# Substitutions in an antibody Fv against a winged helix-turn-helix regulator

The target is a winged helix-turn-helix transcriptional regulator from Haloarculaceae.

Target sequence: MSVKQSSISSEWSYENIISLFRKSDEPVLTAPEVADVFGVSTQAANYRLKNLIDRGELKRKQVGGAAVVYWIPRT

Starting Fv, numbered sequentially along each chain: VH: EVQLQQSGVELVRAGSSVKMSCKASGYTFTSSTMNWVKQRPGQGLEWIGYNDLDTGEIAYNEKFKGKTTLTVDKSSSTAYMQLRSLTSEDSAVYFCARTYFEGDILGMDYWGQGTTLTVSS VL: DIQMTQIPSSLSASLGDRVSISCRASQDVKGLLNWYQQKPDGTIKLLIYFADKLHSGVPSRFSGSGSGTDYSLTISNLEQEDIATYFCQQLVSDPLTFGGGTKLEIK

A model of the two together, with the target as the first chain:
Amino acid sequence: MSVKQSSISSEWSYENIISLFRKSDEPVLTAPEVADVFGVSTQAANYRLKNLIDRGELKRKQVGGAAVVYWIPRT
Amino acid sequence: EVQLQQSGVELVRAGSSVKMSCKASGYTFTSSTMNWVKQRPGQGLEWIGYNDLDTGEIAYNEKFKGKTTLTVDKSSSTAYMQLRSLTSEDSAVYFCARTYFEGDILGMDYWGQGTTLTVSS
Amino acid sequence: DIQMTQIPSSLSASLGDRVSISCRASQDVKGLLNWYQQKPDGTIKLLIYFADKLHSGVPSRFSGSGSGTDYSLTISNLEQEDIATYFCQQLVSDPLTFGGGTKLEIK
């Protein structure tokens, strides 16, 4: 499930969120998955994930009703 | 200027339903969540839930999950909360409050003026 | 659920005083802690977000501090307009929960 927890600081920061994506074995992550790693609510995770989208550091795709996946852009 | 204009005072009978509104202006509605908060007279604040207007996610406080339905009309920038099976315990002021994603603030940075609901037996 | 305990529940102070309001969480809220002001007319405004950051337009006599489970709101140089009820709120875990409030009066 969360192989990334052992190598990721628990500090709630943009840098640690990006580090989670870089070190993840999963090609994409969801807001609940990010929330679980850092021990925060999905709303708190959504706040920073959406800001990372706005900064160009992540991309996302809606894959169902409210289901959204995020990843680091390749170029 | 960010504004959240809520619908007016509601006086309703026990057992009925009510639907109240929160019309937003002055910002990008779909870059936000709309939270709803209950305040009984002389008491504190209780979070009901939110509708995430970017993703469509809806989250409820478990206490309110069978009581409330949150909906939205994006074309009119209006959020709605419906309360069903009303009892005197539902008599309260209900606030809408936004969380906006295009800033450094997490939380309810702007609030509506509140809608007072009185449930008569 | 994370329980938020505010102390005191009410407070009476003089103009120009410095007061502090305590907010304690039942578990670590990681600095995801806001303060709100509710004026006597019922209107609510955000004062402090992320424990210690002042919202736009809030006078600098308001400040927040704390970490982990223990947080405080400090109001220096009290003014008449500070008559209000103050609420803390944690945003780390659903359901989002508020403290019970602190009613501030100026004597």

All structures and binding outcomes below are computed predictions, not measurements.

## 1. Light-chain L96F

Light-chain L96F, in CDR-L3, increases predicted affinity over the starting Fv. The leucine only grazes target Q43, whereas the phenylalanine packs against both S41 and Q43, suggesting that the ring fills unused space. Elsewhere, heavy-chain D104 gains contact with target Y14 and a salt bridge to R48, while light-chain F50 leaves target Y47. This design becomes the incumbent, on which further substitutions are made.

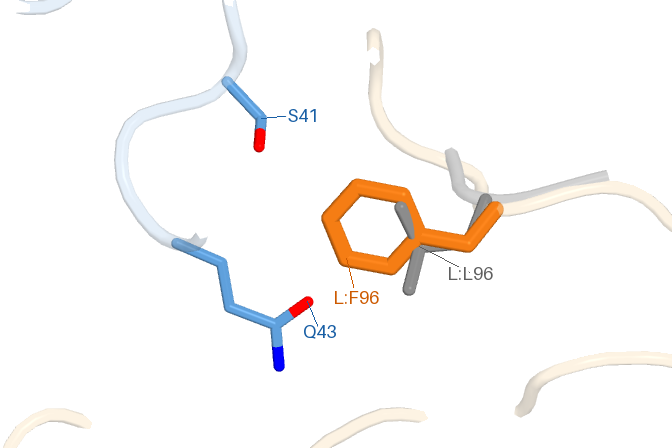
Light-chain L96F beside target S41 and Q43, with the old side chain gray, the new one orange and target residues blue. Throughout, dashed lines are the polar contacts of just the one model drawn; a bond that most other predictions lack is treated as absent in the text.

## 2. Light-chain V92K and F96Y

Light-chain V92K and F96Y, both in CDR-L3, are predicted to be tolerated, with no clear gain. The lysine preserves the main-chain hydrogen bond to target S41 but gives up the valine's packing against V40. The tyrosine keeps the ring contacts and adds a hydrogen bond to target Q43. The loss and gain may offset each other, and the incumbent stays.

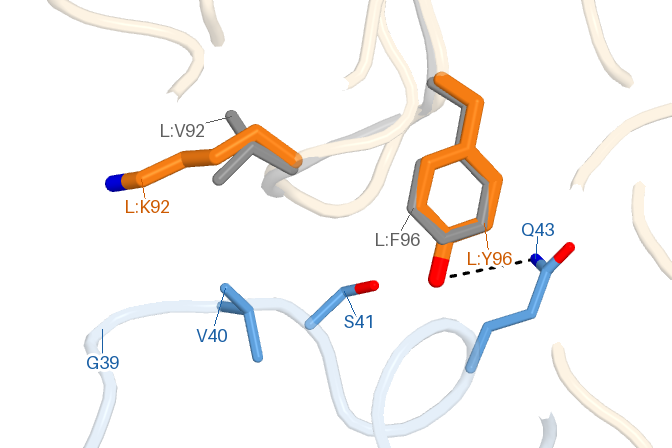
Light-chain V92K and F96Y with target G39, V40, S41 and Q43.

## 3. Heavy-chain S31D

Heavy-chain S31D, in CDR-H1, is favored by the calculation and is carried forward. Neither residue makes a persistent target contact, so direct interactions do not explain the gain. The added negative charge may complement the basic surface around target K50 from a distance. Heavy-chain E102 also gains a backbone hydrogen bond to target Y47, and heavy-chain L106 reaches target Q43, while heavy-chain D104 stops packing against target Y14.

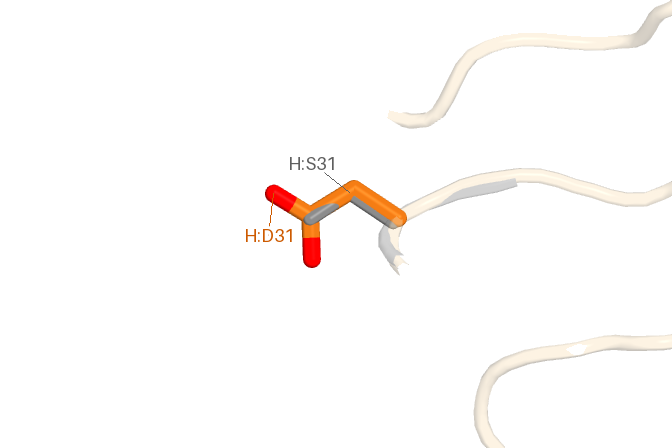
Heavy-chain S31D, with no target residue near enough to be drawn.

## 4. Heavy-chain D104I and light-chain F96L

Heavy-chain D104I with light-chain F96L is predicted to impair binding severely, and neither is kept. In the incumbent, the CDR-H3 aspartate hydrogen-bonds to target Y14 and pairs with R48, which an isoleucine side chain cannot do. The light-chain reversion removes the ring lying against target S41 and Q43. The model cannot place this Fv reliably, so its new contacts are unknown, as is each substitution's share of the damage.

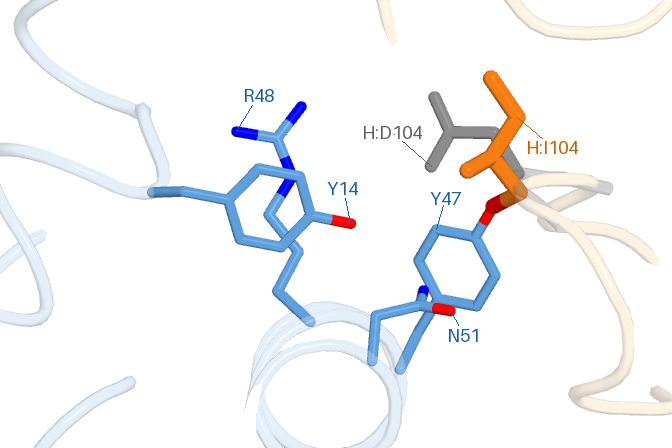
Heavy-chain D104I with target Y14, Y47, R48 and N51.

## 5. Heavy-chain E102L

With heavy-chain E102L in CDR-H3, predicted affinity decreases. The glutamate's backbone hydrogen bond to target Y47 gives way to leucine packing against target D54. Heavy-chain F101 and D104 gain backbone bonds to target N51 and Y47, respectively, but heavy-chain T99 loses its packing against Y47, G103 its bond to N51, and D104 its salt bridge to R48. In this background the loop rearrangement appears to cost more than it returns. The incumbent is retained.

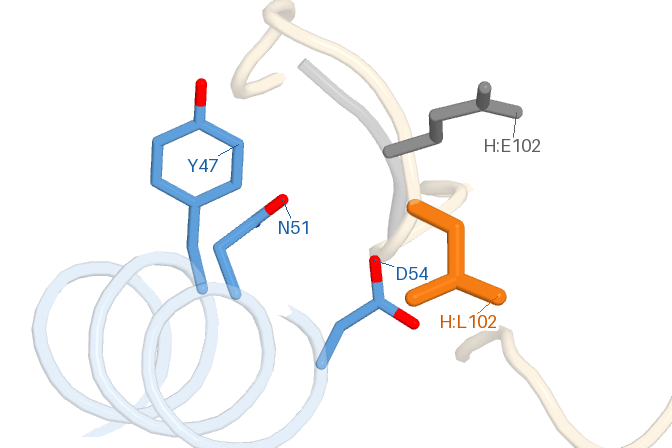
Heavy-chain E102L with target Y47, N51 and D54.

## 6. Heavy-chain Y50R and G103L

Heavy-chain Y50R and G103L together are strongly disfavored by the calculation and are discarded. In CDR-H2, the arginine keeps the tyrosine's contact with target Q43 and adds a hydrogen bond, but heavy-chain E57 loses its bond to target N46. In CDR-H3, the glycine's backbone bonds to target Y47 and N51 disappear, and the leucine merely brushes Y47. Glycine may permit a loop shape that leucine resists, although the two substitutions are not separated.

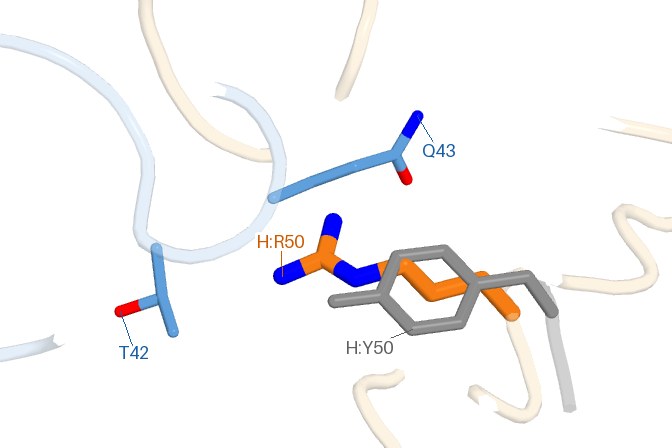
Heavy-chain Y50R with target T42 and Q43.

## 7. Heavy-chain Y50S and G103A

The design carrying heavy-chain Y50S and G103A is less likely to bind, by the model, and the incumbent stands. The serine exchanges aromatic packing against target Q43 for a hydrogen bond. The alanine, like the leucine before it, lacks the glycine's backbone bonds to target Y47 and N51. Even a methyl group may disturb this turn, though loss of the tyrosine ring, common to both designs, could also be responsible.

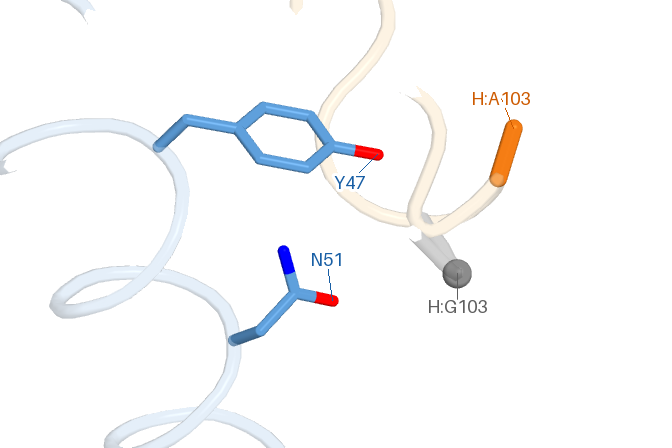
Heavy-chain G103A with target Y47 and N51.

## 8. Light-chain K30P

Light-chain K30P, in CDR-L1, is predicted to be highly damaging and is dropped. The lysine rests against target G39, whereas the proline design yields no dependable binding geometry. Proline restricts the backbone and lacks an amide hydrogen, so it may distort the loop that also presents light-chain L32 to target W12 and V40.

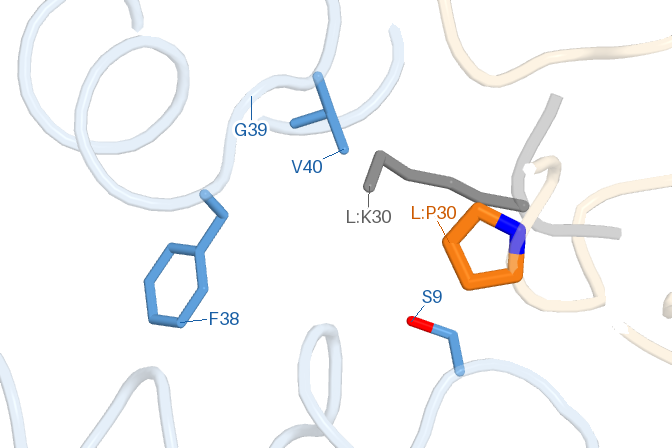
Light-chain K30P with target S9, F38, G39 and V40.

## 9. Light-chain S93A

Light-chain S93A, in CDR-L3, leaves predicted affinity about the same. Serine and alanine both make only marginal contact with target S41, which suggests that the hydroxyl contributes little. Heavy-chain L106 loses its contact with target Q43 at no evident cost. The incumbent keeps its serine.

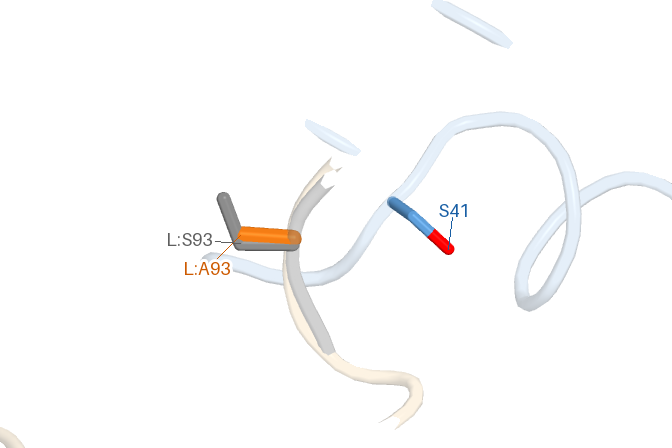
Light-chain S93A with target S41.

## 10. Heavy-chain F101L and E102L

Heavy-chain F101L and E102L, adjacent in CDR-H3, are predicted to improve binding and give the new incumbent. L101 retains the phenylalanine's packing against target Y47 and K50 and adds a backbone hydrogen bond to N51. L102 loses the backbone bond to target Y47 but lies against K50, N51 and D54. Heavy-chain D31 now forms a salt bridge with target K50, while the bridges from heavy-chain D52 to K50 and heavy-chain D104 to R48 are lost.

This design differs from design 5 only by F101L, so the smaller neighbor may let L102 settle more fully against the target helix. Whether F101L would help alone is untested.

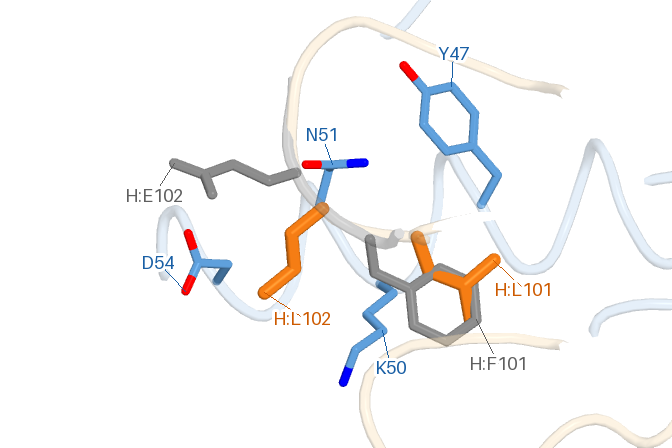
Heavy-chain F101L and E102L with target Y47, K50, N51 and D54.

## 11. Heavy-chain I105N

Heavy-chain I105N, in CDR-H3, decreases predicted affinity and is not adopted. Both residues make the same backbone hydrogen bond to target Y47, but nearby heavy-chain G103 loses its bond to target N51. The effect is probably indirect, with the branched, nonpolar isoleucine supporting the loop's shape better than asparagine does.

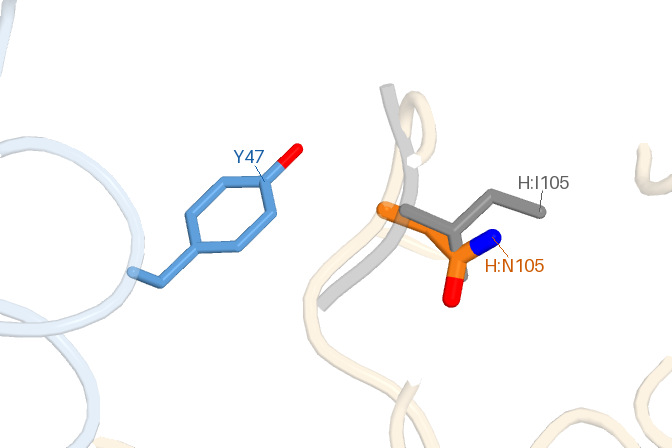
Heavy-chain I105N with target Y47.

## 12. Heavy-chain D31Q and L106S

Combining heavy-chain D31Q and L106S makes the Fv much less likely to bind, by the model. The neutral glutamine loses the aspartate's packing and salt bridge with target K50. In CDR-H3, the leucine covers target Q43, A44 and Y47, whereas the small, polar serine reaches only Y47. Light-chain L91 also loses its backbone bond to target S41. Both the missing charge and the reduced nonpolar surface plausibly contribute, and the incumbent is unchanged.

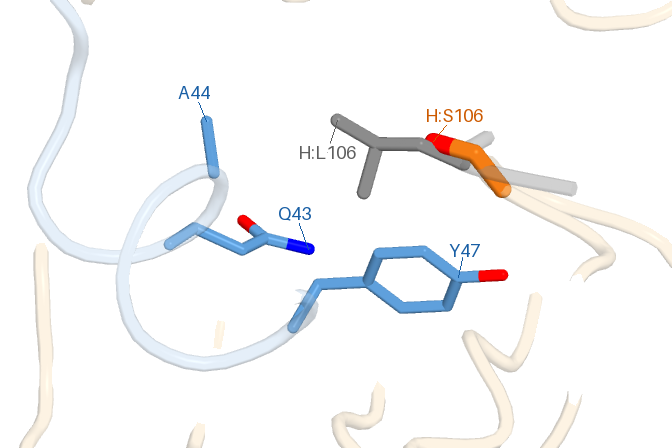
Heavy-chain L106S with target Q43, A44 and Y47.

## 13. Heavy-chain N35S

For heavy-chain N35S, in CDR-H1, predicted affinity decreases sharply, so the asparagine stays. It only skims target Q43, and the serine has no lasting target contact. Heavy-chain D31 also stops packing against target K50, but these small changes do not account for so large an effect. This position commonly faces the junction of the variable domains, so the asparagine may support the loops from below.

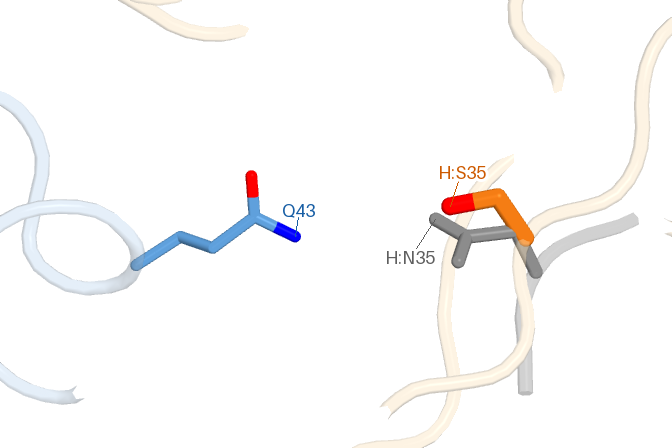
Heavy-chain N35S with target Q43.

## 14. Light-chain H55Y

Light-chain H55Y, in CDR-L2, is disfavored by the calculation and is set aside. Neither histidine nor tyrosine engages the target consistently, and no interaction changes elsewhere at the interface. The contacts leave this result unexplained.

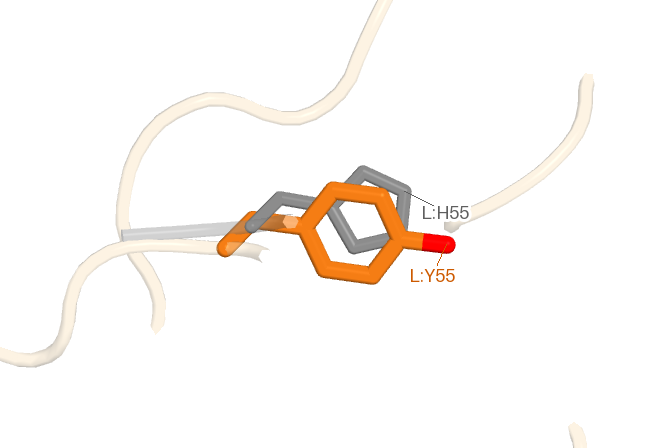
Light-chain H55Y, with no target residue within drawing range.

## 15. Heavy-chain L106F and light-chain P95S

Heavy-chain L106F with light-chain P95S is predicted to be advantageous, and both enter the incumbent. The phenylalanine meets target Q43, A44 and Y47, as the leucine does, while neither proline nor serine in CDR-L3 makes steady target contact. New packing appears between heavy-chain T33 and target Q43, light-chain F50 and target Y47, and light-chain D94 and target S41. The larger ring may fit the helix better, or removing the proline may let CDR-L3 adjust. Neither can be credited alone.

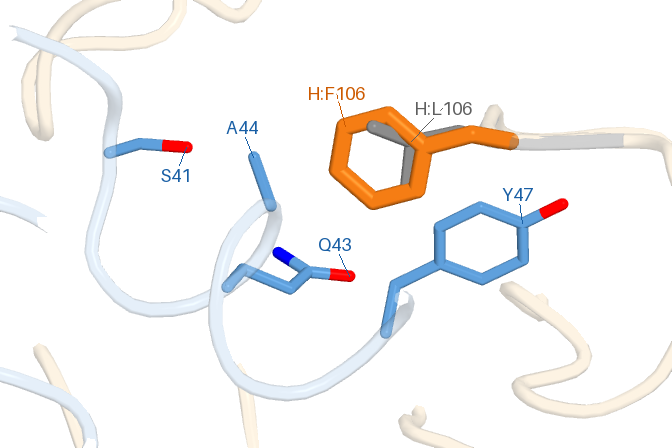
Heavy-chain L106F with target S41, Q43, A44 and Y47.

## 16. Heavy-chain D54Y and light-chain K30R

Heavy-chain D54Y and light-chain K30R are predicted to impair binding greatly and are not carried forward. The CDR-H2 aspartate forms salt bridges with target K50 and R60. Tyrosine packs against both and makes a backbone hydrogen bond to R60, but cannot balance their charge. The arginine trades the lysine's contact with target G39 for hydrogen bonds to the backbone of S10 and F38. Heavy-chain I105 also loses its bond to target Y47, and light-chain L32 its contact with target V40. Lost charge pairing is a plausible cause, though the arginine may contribute.

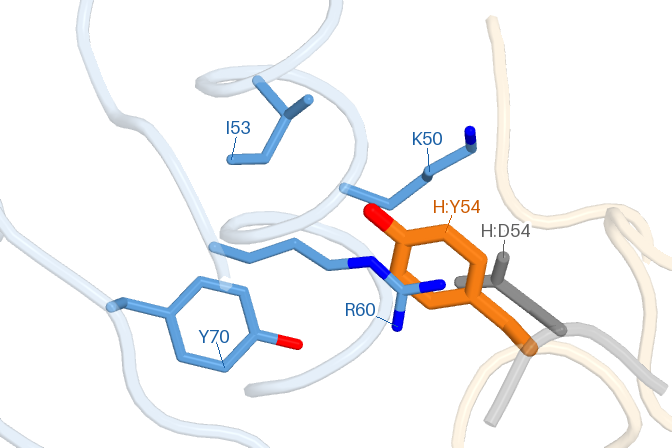
Heavy-chain D54Y with target K50, I53, R60 and Y70.

## 17. Heavy-chain L102E and light-chain D94N

With heavy-chain L102E and light-chain D94N, predicted affinity decreases steeply, and the incumbent remains. The glutamate gains a salt bridge to target K50 but forfeits the leucine's packing across K50, N51 and D54, and brings a like charge close to target D54. Heavy-chain D31 loses its own hold on target K50. In CDR-L3, the asparagine preserves the aspartate's packing against target S41 and its bond to the T42 backbone. The contacts thus point toward the glutamate, without excluding an effect of the lost light-chain charge.

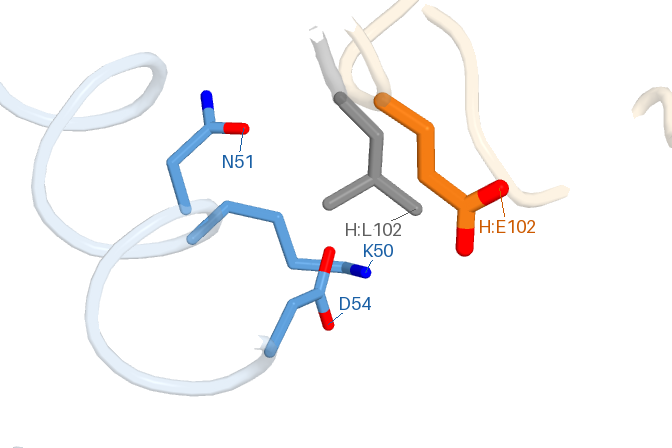
Heavy-chain L102E with target K50, N51 and D54.

## Final design and target preferences

Design 15 is the best overall, with a confidently modelled interface and much higher predicted affinity than the starting Fv. It carries heavy-chain S31D, F101L, E102L and L106F, and light-chain P95S and L96F.

Final sequence: VH: EVQLQQSGVELVRAGSSVKMSCKASGYTFTDSTMNWVKQRPGQGLEWIGYNDLDTGEIAYNEKFKGKTTLTVDKSSSTAYMQLRSLTSEDSAVYFCARTYLLGDIFGMDYWGQGTTLTVSS VL: DIQMTQIPSSLSASLGDRVSISCRASQDVKGLLNWYQQKPDGTIKLLIYFADKLHSGVPSRFSGSGSGTDYSLTISNLEQEDIATYFCQQLVSDSFTFGGGTKLEIK

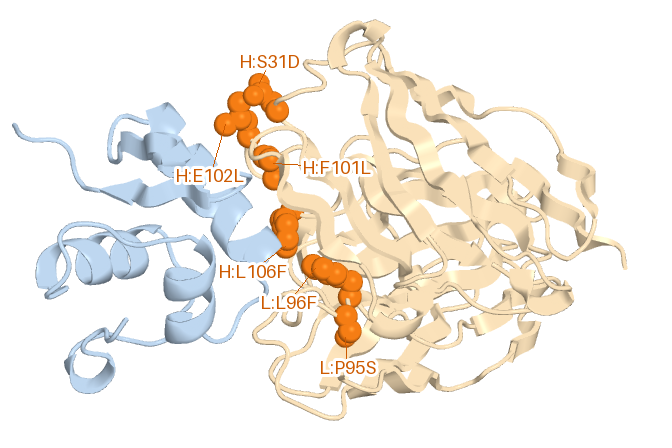
The whole final complex, with the target pale blue, the Fv pale orange and side chains that differ from the start as orange spheres.

The predictions favor nonpolar cover along the target surface from S41 to D54. Aromatic rings at light-chain 96 and heavy-chain 50 and 106 surround target Q43, and leucines at heavy-chain 101 and 102, taken together, follow the helix from Y47 onward. Basic target K50 and R60 call for acidic partners, supplied by heavy-chain D54 for both and heavy-chain D31 for K50. Backbone hydrogen bonds attach CDR-H3 to target Y47 and N51, and CDR-L3 to target S41. Residues that may maintain loop geometry, notably heavy-chain N35, G103 and I105, are best retained, as are heavy-chain D104 and light-chain H55.

The predictions argue against proline at light-chain 30. On the less direct evidence of paired substitutions, they also disfavor a small polar residue at heavy-chain 106, neutral replacements for the acids facing target K50, and a return to glutamate at heavy-chain 102, beside target D54, once heavy-chain L101 is in place.